A binder for this site has to cover aromatic and aliphatic side chains while accommodating the charged and polar groups scattered among them, on a surface made of both helix and loop. The target is a DUF1284 domain-containing protein from Brucellaceae, and the binder is a helical minibinder of 63 residues. All structures and effects on binding described here are computed, and none is measured.

Target sequence: MTIHLRGHHLLCMLTYIGKGYSPFFVENYDQIAEALSHGTVITLVNGPDDICAPLLCEENCHCHNASVILRDQAALEDISTLLGVRLQSGSKFILNSQLLQKLRAAFSQNTIRSACKGCQWAALCTDIAQNSAYRHVKIQCTDMV

Starting binder: SPDDVDPQFVELVMEVGEYMPGFDVERFARKYADEGPYSEAEKPEAVRQFLELAAAWRRRNGQ

Folding the sequences together gives this model.
């Protein structure tokens, strides 16, 4: 089984603390966070992904907005540079503890956050990463000693 | 307008702030305006709107 994620959700997931605009969105995201924490394979996609799925039934869905697509591209470029690989639609990988720690460290240092520019969530995500030191985040991979 | 602070977002921030020891809504509002989609000229109004919505939230929640 694989989880489909769009590019900028590789950043948002790092600071996800189980809060969102609707109960259905939160319930879905919590299930995805659980699956990601246990090594479910990620498949990168363009456009709406599994986190977006509850929003696709709503009349004011923004998952196809051009600005969000540009954020996806910026996120994948930053993360690809960090990891030394090319990430694109169709890429598959798992979120193990080493990868998660590397992404969170870079996120706290603002080195992979081009996609966060001008996002209304940016300041909250900064506080979670820096001031809370990821204390309440839902994605926590079990460490394979 | 598209530049207005989203009341639903402020409500969510206030709810999250209850779980974060030392959350300072005034300091957060300034950071929100600095990191958000606002020009320098827009930042003072964004801070004002954020704090007004936060105060309204506190009144509704008995604070």
């Amino acid at each position: 089984m694989t989880i489909h994620l769009r590019g900028h959700h590789l950043l948002c997931m790092l600071t996800y603390i189980g809060k969102g605009y609707s109960p259905f969105f939160v319930e879905n995201y919590d299930q995805i966070a659980e699956a990601l924490s246990h090594g479910t394979v990620i498949t990168l996609v363009n456009g709406p992904d599994d986190i977006c799925a509850p929003l696709l039934c709503e009349e004011n869905c923004h998952c196809h907005n051009a600005s969000v697509i540009l954020r996806d591209q910026a996120a994948l470029e930053d993360i690809s540079t960090l990891l030394g690989v090319r990430l694109q639609s169709g890429s598959k990988f798992i979120l193990n503890s080493q990868l998660l720690q590397k992404l969170r460290a870079a996120f706290s240092q603002n080195t992979i956050r081009s996609a966060c520019k001008g996002c209304q969530w940016a300041a909250l995500c900064t506080d979670i990463a820096q001031n809370s030191a990821y204390r309440h985040v839902k994605i926590q991979c079990t460490d394979m000693v | 307008s598209p530049d207005d602070v989203d009341p639903q977002f402020v409500e969510l921030v206030m709810e999250v702030g209850e779980y974060m020891p030392g959350f300072d809504v005034e300091r957060f509002a300034r950071k929100y305006a600095d990191e958000g989609p606002y020009s320098e000229a827009e930042k003072p109004e964004a801070v004002r709107q954020f704090l007004e919505l936060a105060a309204a939230w506190r009144r509704r929640n008995g604070q």

Every mutation is in the binder. Each variant is built on the running best, initially the starting design, and compared with it.

## Variant 1: M20I

Can I order M20I without worrying about losing binding? Yes, predicted binding holds steady. In the loop after the binder's first helix, isoleucine rests against target D127 and I128 just as methionine does. Elsewhere, gains at target I17 and S132 come with losses at A123 and D127, and these may cancel. The starting design remains the running best.

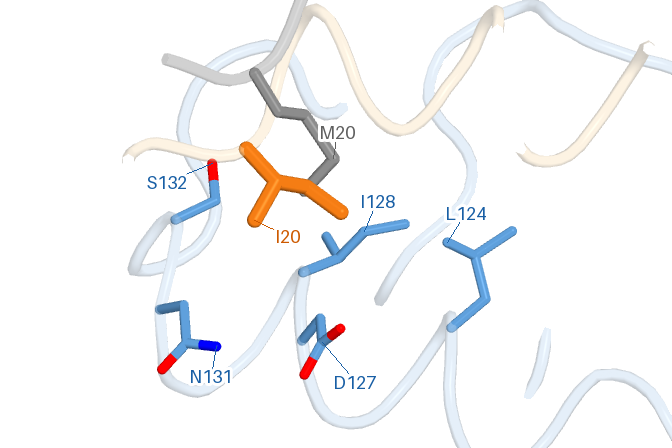
M20I beside target D127 and I128, with the old side chain gray, the new one orange and target residues blue. Each close-up shows one of several predicted models, with close polar atoms joined by dashes; a bond that most other predictions lack is treated as absent in the text.

## Variant 2: Q8N+V16L+Y19E+P37E

Suppose someone swapped in Q8N+V16L+Y19E+P37E. Would that be an upgrade? No, a large predicted downgrade, and the variant is discarded. Before the change, binder Q8 lies against target Y21, V16 against I17, K19 and L124, and P37 against G118, while the binder's Y19 makes a backbone hydrogen bond to target H136. Afterward the model cannot place the binder reliably, so no single mutation can be blamed.

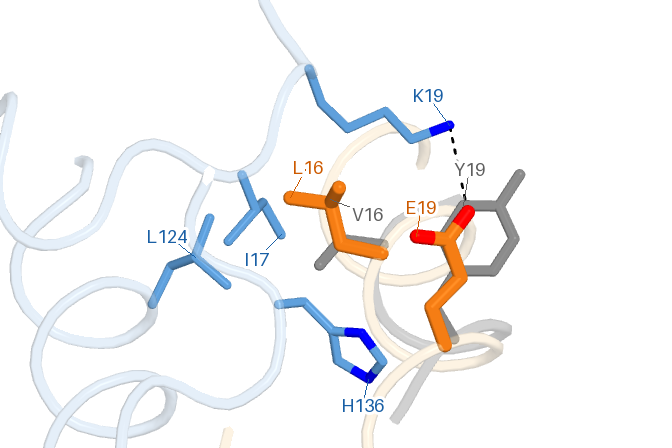
V16L and Y19E with target I17, K19, L124 and H136.

## Variant 3: Y19I

If the binder carried Y19I, would its binding get stronger? Yes, it is predicted to strengthen, and this becomes the running best. At the end of the binder's first helix, tyrosine has a backbone hydrogen bond to target H136, whereas isoleucine only grazes that residue. The contacts do not explain the gain.

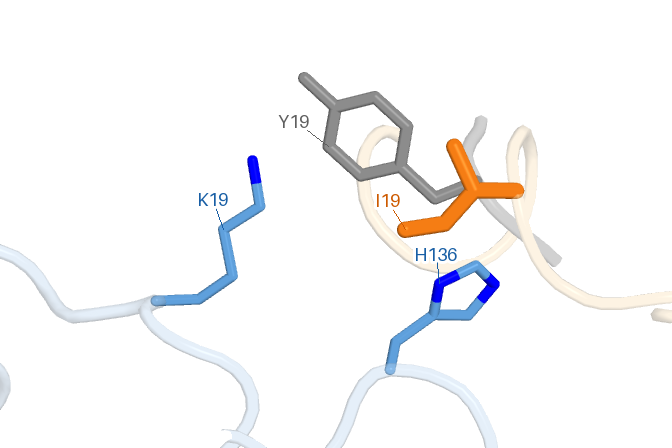
Y19I near target K19 and H136.

## Variant 4: F9T

Would dropping F9T from the panel mean missing a better binder? No, drop it: predicted binding falls sharply. Binder F9, in the first helix, nestles against target Y21, Q120 and W121, and with threonine there is no dependable bound structure. A small polar side chain probably cannot replace the broad nonpolar face that phenylalanine offers those two aromatic rings.

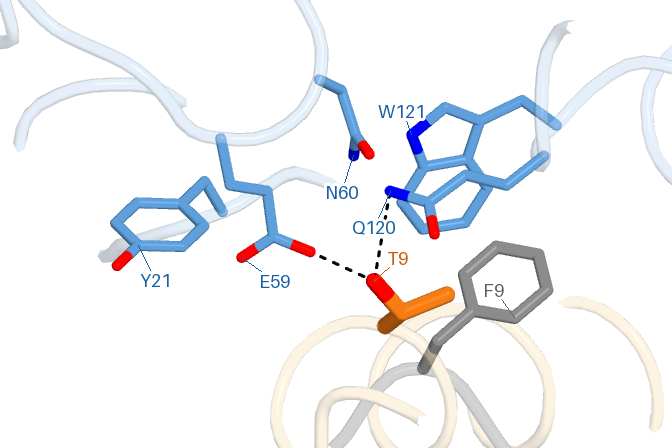
F9T with target Y21, Q120 and W121.

## Variant 5: Q8K+F9N+L12Y+G36E

Is Q8K+F9N+L12Y+G36E safe to order? No, binding is expected to drop steeply, and the variant is set aside. Binder Q8, F9 and L12 together cover target K19, G20, Y21, Q120 and W121, while binder G36 brushes G118 and C119. The new contacts cannot be read from so uncertain a model. Losing F9 could be enough, given F9T, but the other mutations may contribute.

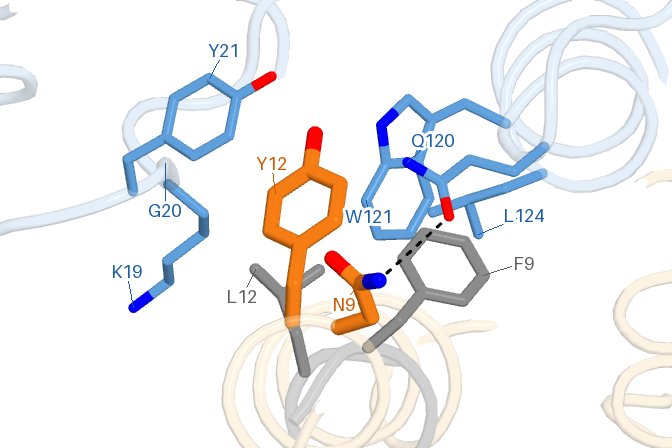
L12Y and F9N with target K19, G20, Y21, Q120 and W121.

## Variant 6: D6N+Q8S+I19T+F28Y

Would swapping in D6N+Q8S+I19T+F28Y be an upgrade? No, it is a severe computed downgrade and goes no further. Binder D6 and I19 have only glancing contacts beforehand, Q8 leans on target Y21, and F28, in the second helix, sits on target A123, L124 and D127. The variant has no trustworthy docked position. Tyrosine's hydroxyl may fit poorly on that partly nonpolar patch, although its effect is not isolated.

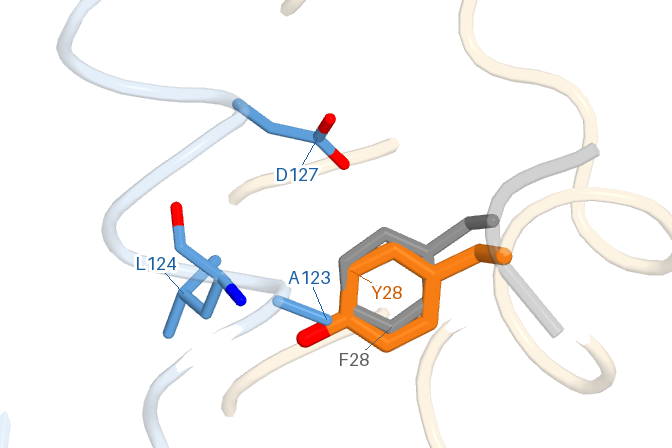
F28Y against target A123, L124 and D127.

## Variant 7: I19Y+K31M+A41E+N61H

With I19Y+K31M+A41E+N61H, would the binder hold on more tightly? No, predicted binding weakens, so the Y19I design stays the running best. The restored tyrosine touches target K19 and H136. Binder M31 lies along target A123, T126 and D127 but cannot make lysine's salt bridge to D127, which binder R27 takes over. Binder positions 41 and 61, in the third helix, make no lasting target contact before or after. Undoing Y19I plausibly accounts for some of the loss.

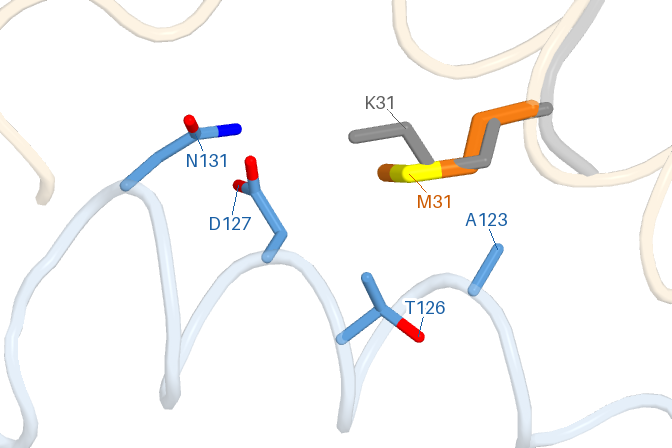
K31M with target A123, T126 and D127.

## Variant 8: M20L+D24T+E35Q+Y38F

I'm tempted to skip M20L+D24T+E35Q+Y38F. Would I miss a better binder? Yes, keep it: modelled binding improves, and all four mutations enter the running best. Binder L20 skims target L124, D127, I128 and S132, where methionine rested on D127. Binder Q35 retains glutamate's hydrogen bond to target T126 and its contact with A123, while binder loop positions 24 and 38 still have no stable target contact. Binder P21 and P37 pick up target S132 and Q120, respectively.

Removing two negative charges might ease the approach to a surface bearing D127, but no one mutation can be credited.

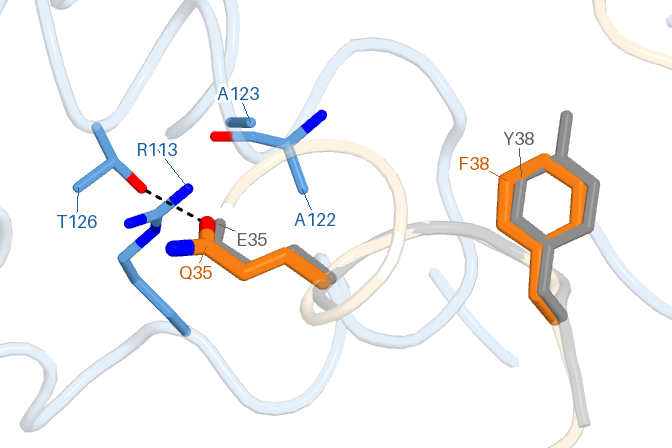
E35Q and Y38F with target R113, A122, A123 and T126.

## Variant 9: D6K+F9M+I19A+L20K

Can I order D6K+F9M+I19A+L20K without risking binding? No, a heavy loss is predicted, and the running best stands. In that design, binder F9 meets target Y21, Q120 and W121, I19 meets H136, and D6 and L20 touch the target lightly. The variant yields no credible complex. Flexible methionine may be a poor substitute for a flat ring, and lysine brings charge near target L124 and I128, but these effects cannot be separated.

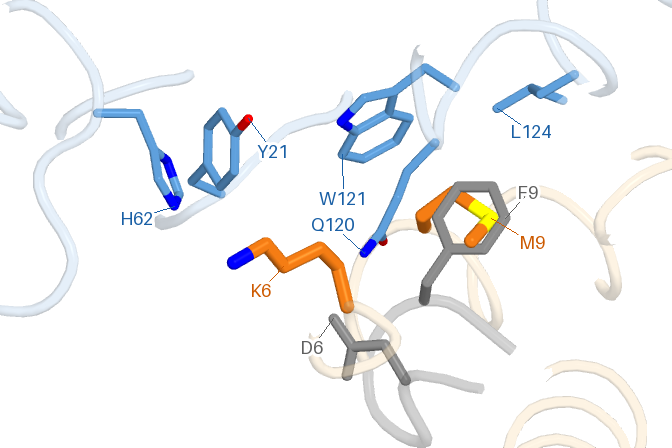
F9M and D6K with target Y21, Q120 and W121.

## Variant 10: I19L

Suppose someone put in I19L. Would that be an upgrade? No, the prediction is more of a wash, and isoleucine stays. Both side chains lie against target H136, which suggests that the position of the branch matters little here. New contacts from binder F9 to target L124 and binder P21 to target N131 bring no clear benefit.

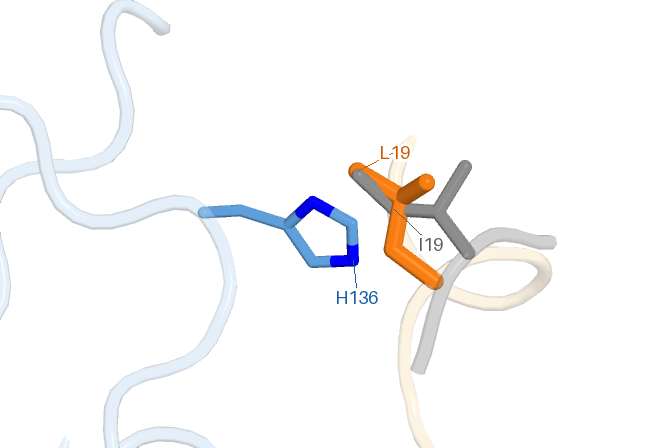
I19L beside target H136.

## Variant 11: K31S

If the binder carried K31S, would it bind more strongly? Yes, computed binding gets stronger, and K31S joins the running best. In the binder's second helix, lysine forms a salt bridge with target D127, while serine merely brushes A123. Binder R27 now pairs with D127, and binder Q35 gains contact with target A122.

A shorter side chain may let these neighbors settle against the target helix. The R27 bridge also appears alongside K31M in variant 7, so it does not guarantee a gain.

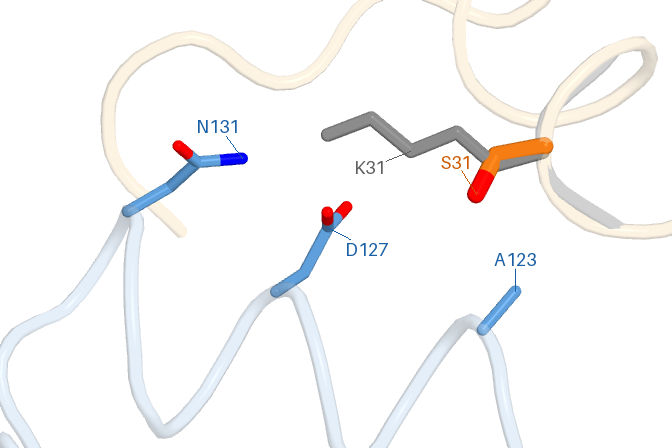
K31S with target A123, D127 and N131.

## Variant 12: S31D

Would leaving out S31D mean missing a better binder? No, it is predicted to bind about the same, so serine is retained. Aspartate, like serine, makes only faint contact with target A123. Tolerance of a negative charge here suggests that being short matters more at binder position 31 than pairing with target D127.

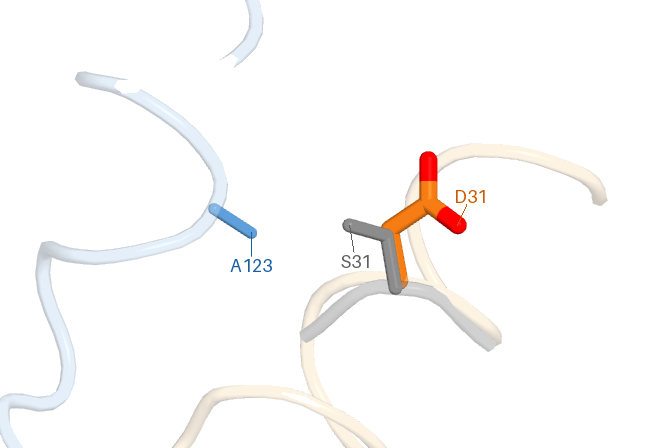
S31D near target A123.

## Variant 13: D6E+L12F+L20V+R27Y

Can I order D6E+L12F+L20V+R27Y and count on keeping binding? No, it likely drops a long way, and the variant is rejected. In the running best, binder L12 fits against target K19, Y21 and W121, R27 pairs with D127, and D6 and L20 are marginal contacts. No convincing binding mode emerges afterward. Phenylalanine may crowd leucine's space, and tyrosine cannot form the salt bridge, so either could contribute.

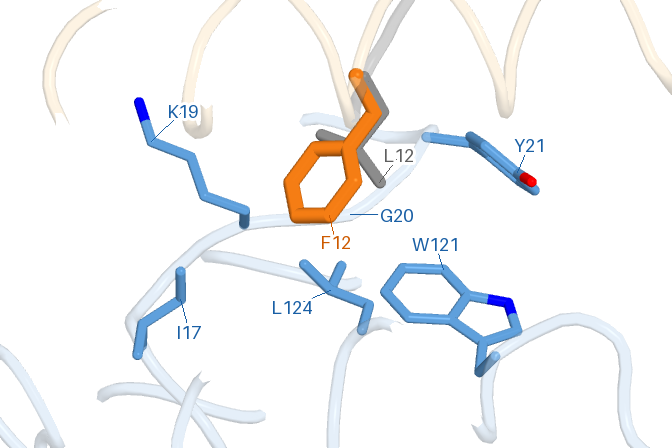
L12F, laid onto the earlier design's pose, with target K19, Y21 and W121.

## Variant 14: R27Y+S31A+Q35A+G36P

Would R27Y+S31A+Q35A+G36P be a step up? No, it is a major predicted step down and is not kept. Binder R27 supplies the bridge to target D127, S31 and G36 touch lightly, and Q35 contacts A122 and A123 while hydrogen bonding to T126 and, backbone to backbone, G118. The variant's placement is too uncertain to interpret. The mutations remove two polar side chains that reach the target, and proline may distort the turn after the binder's second helix.

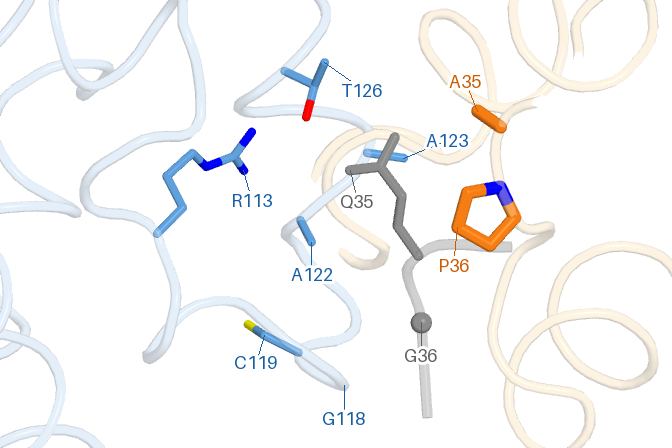
Q35A and G36P, laid onto the earlier design's pose, with target G118, A122, A123 and T126.

## Variant 15: Q8R+I19Y+P21K+Q35E

If the binder carried Q8R+I19Y+P21K+Q35E, would binding get stronger? No, it is expected to stay about the same, leaving the running best unchanged. Binder R8 keeps glutamine's contact with target Y21, and binder Y19 spreads over target I17, K19 and H136. Binder K21 makes backbone hydrogen bonds to target N131 and S132, where proline rested on S132. Binder E35 keeps the hydrogen bond to target T126, though the one to G118 is gone. Gains and losses may be offsetting each other.

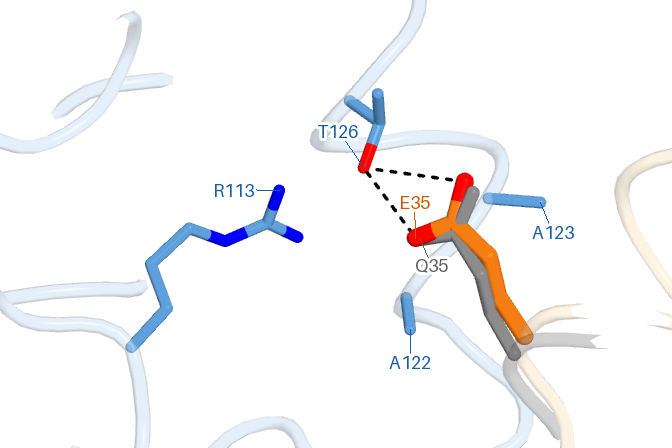
Q35E with target A122, A123 and T126.

## Variant 16: I19A

I'm tempted to drop I19A. Would that cost me a better binder? No, modelled binding is about equal, and isoleucine is kept. Isoleucine lies on target H136 and makes a backbone hydrogen bond to it, while alanine hardly reaches it. Elsewhere, binder D6 gains a hydrogen bond to target Q120, L12 gains target G20, and F9 loses target Y21. The H136 contact appears dispensable, which also makes I19A an unlikely sole cause of the loss in variant 9.

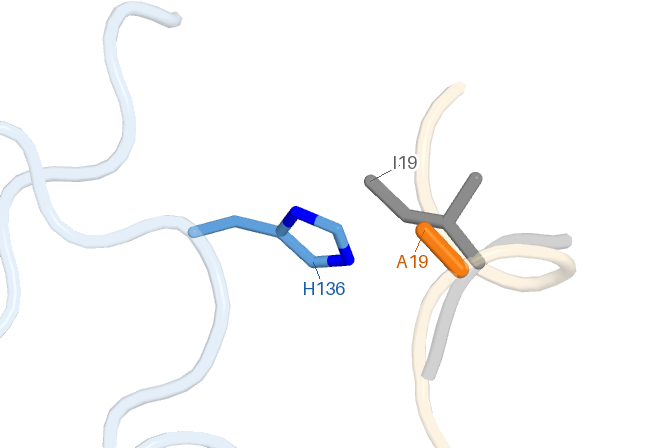
I19A beside target H136.

## Variant 17: F9L+L20F+F28L+Q35H

Could I order F9L+L20F+F28L+Q35H without losing binding? No, predicted binding plunges, and the variant is discarded. It replaces binder F9 at target W121, F28 at target L124 and Q35 at target T126, and it enlarges the lightly engaged L20. The model finds no reliable arrangement for the pair. Leucines may leave gaps where the two rings sat, though any of the four mutations could contribute.

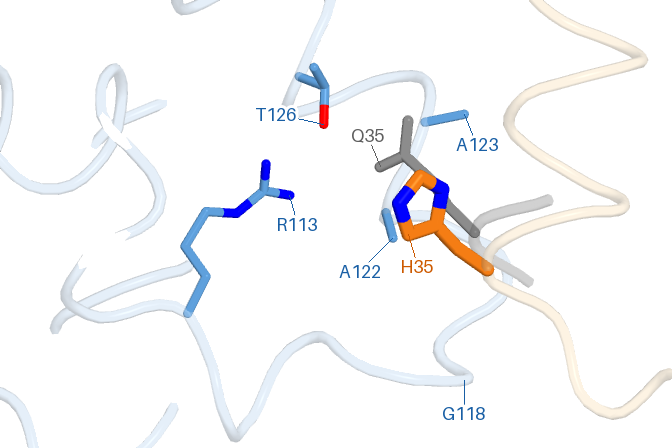
Q35H, laid onto the earlier design's pose, with target G118, A122, A123 and T126.

## The resulting design

The overall best is variant 11, which carries Y19I+M20L+D24T+K31S+E35Q+Y38F relative to the start. It is predicted to bind far better than the starting design, with a confidently modelled interface.

Final binder: SPDDVDPQFVELVMEVGEILPGFTVERFARSYADQGPFSEAEKPEAVRQFLELAAAWRRRNGQ

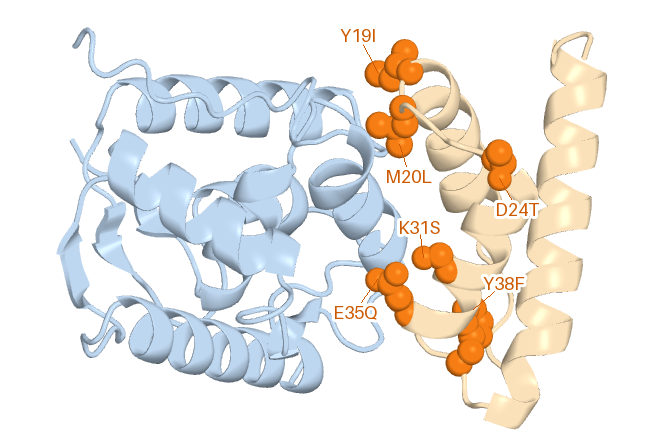
The whole final complex, with the target pale blue, the binder pale orange and side chains that differ from the start as orange spheres.

## What this target wants

The predictions favor a nonpolar face on the binder's first helix: aromatic F9 against target Y21, Q120 and W121, L12 against target K19, Y21 and W121, and V16 against target I17 and K19. On the second helix, they favor F28 over target A123, L124 and D127, arginine at 27 to pair with D127, and glutamine or glutamate at 35 to hydrogen bond with target T126. Binder Q8, P21 and P37 line the edges.

Binder position 31 does best with a short side chain, serine or aspartate. At binder position 19, isoleucine, leucine and alanine perform similarly, and isoleucine beats tyrosine in the direct comparison. Binder position 20 accepts methionine, isoleucine or leucine.

Above all, the predictions argue against replacing binder F9: every variant that does so fares far worse, including one with that mutation alone. Changes to binder L12, V16, R27 or F28 also call for caution, although they appear only in combinations. Extra contacts alone are a poor guide, since both single mutations that improve predicted binding reduce the mutated residue's own contact with the target.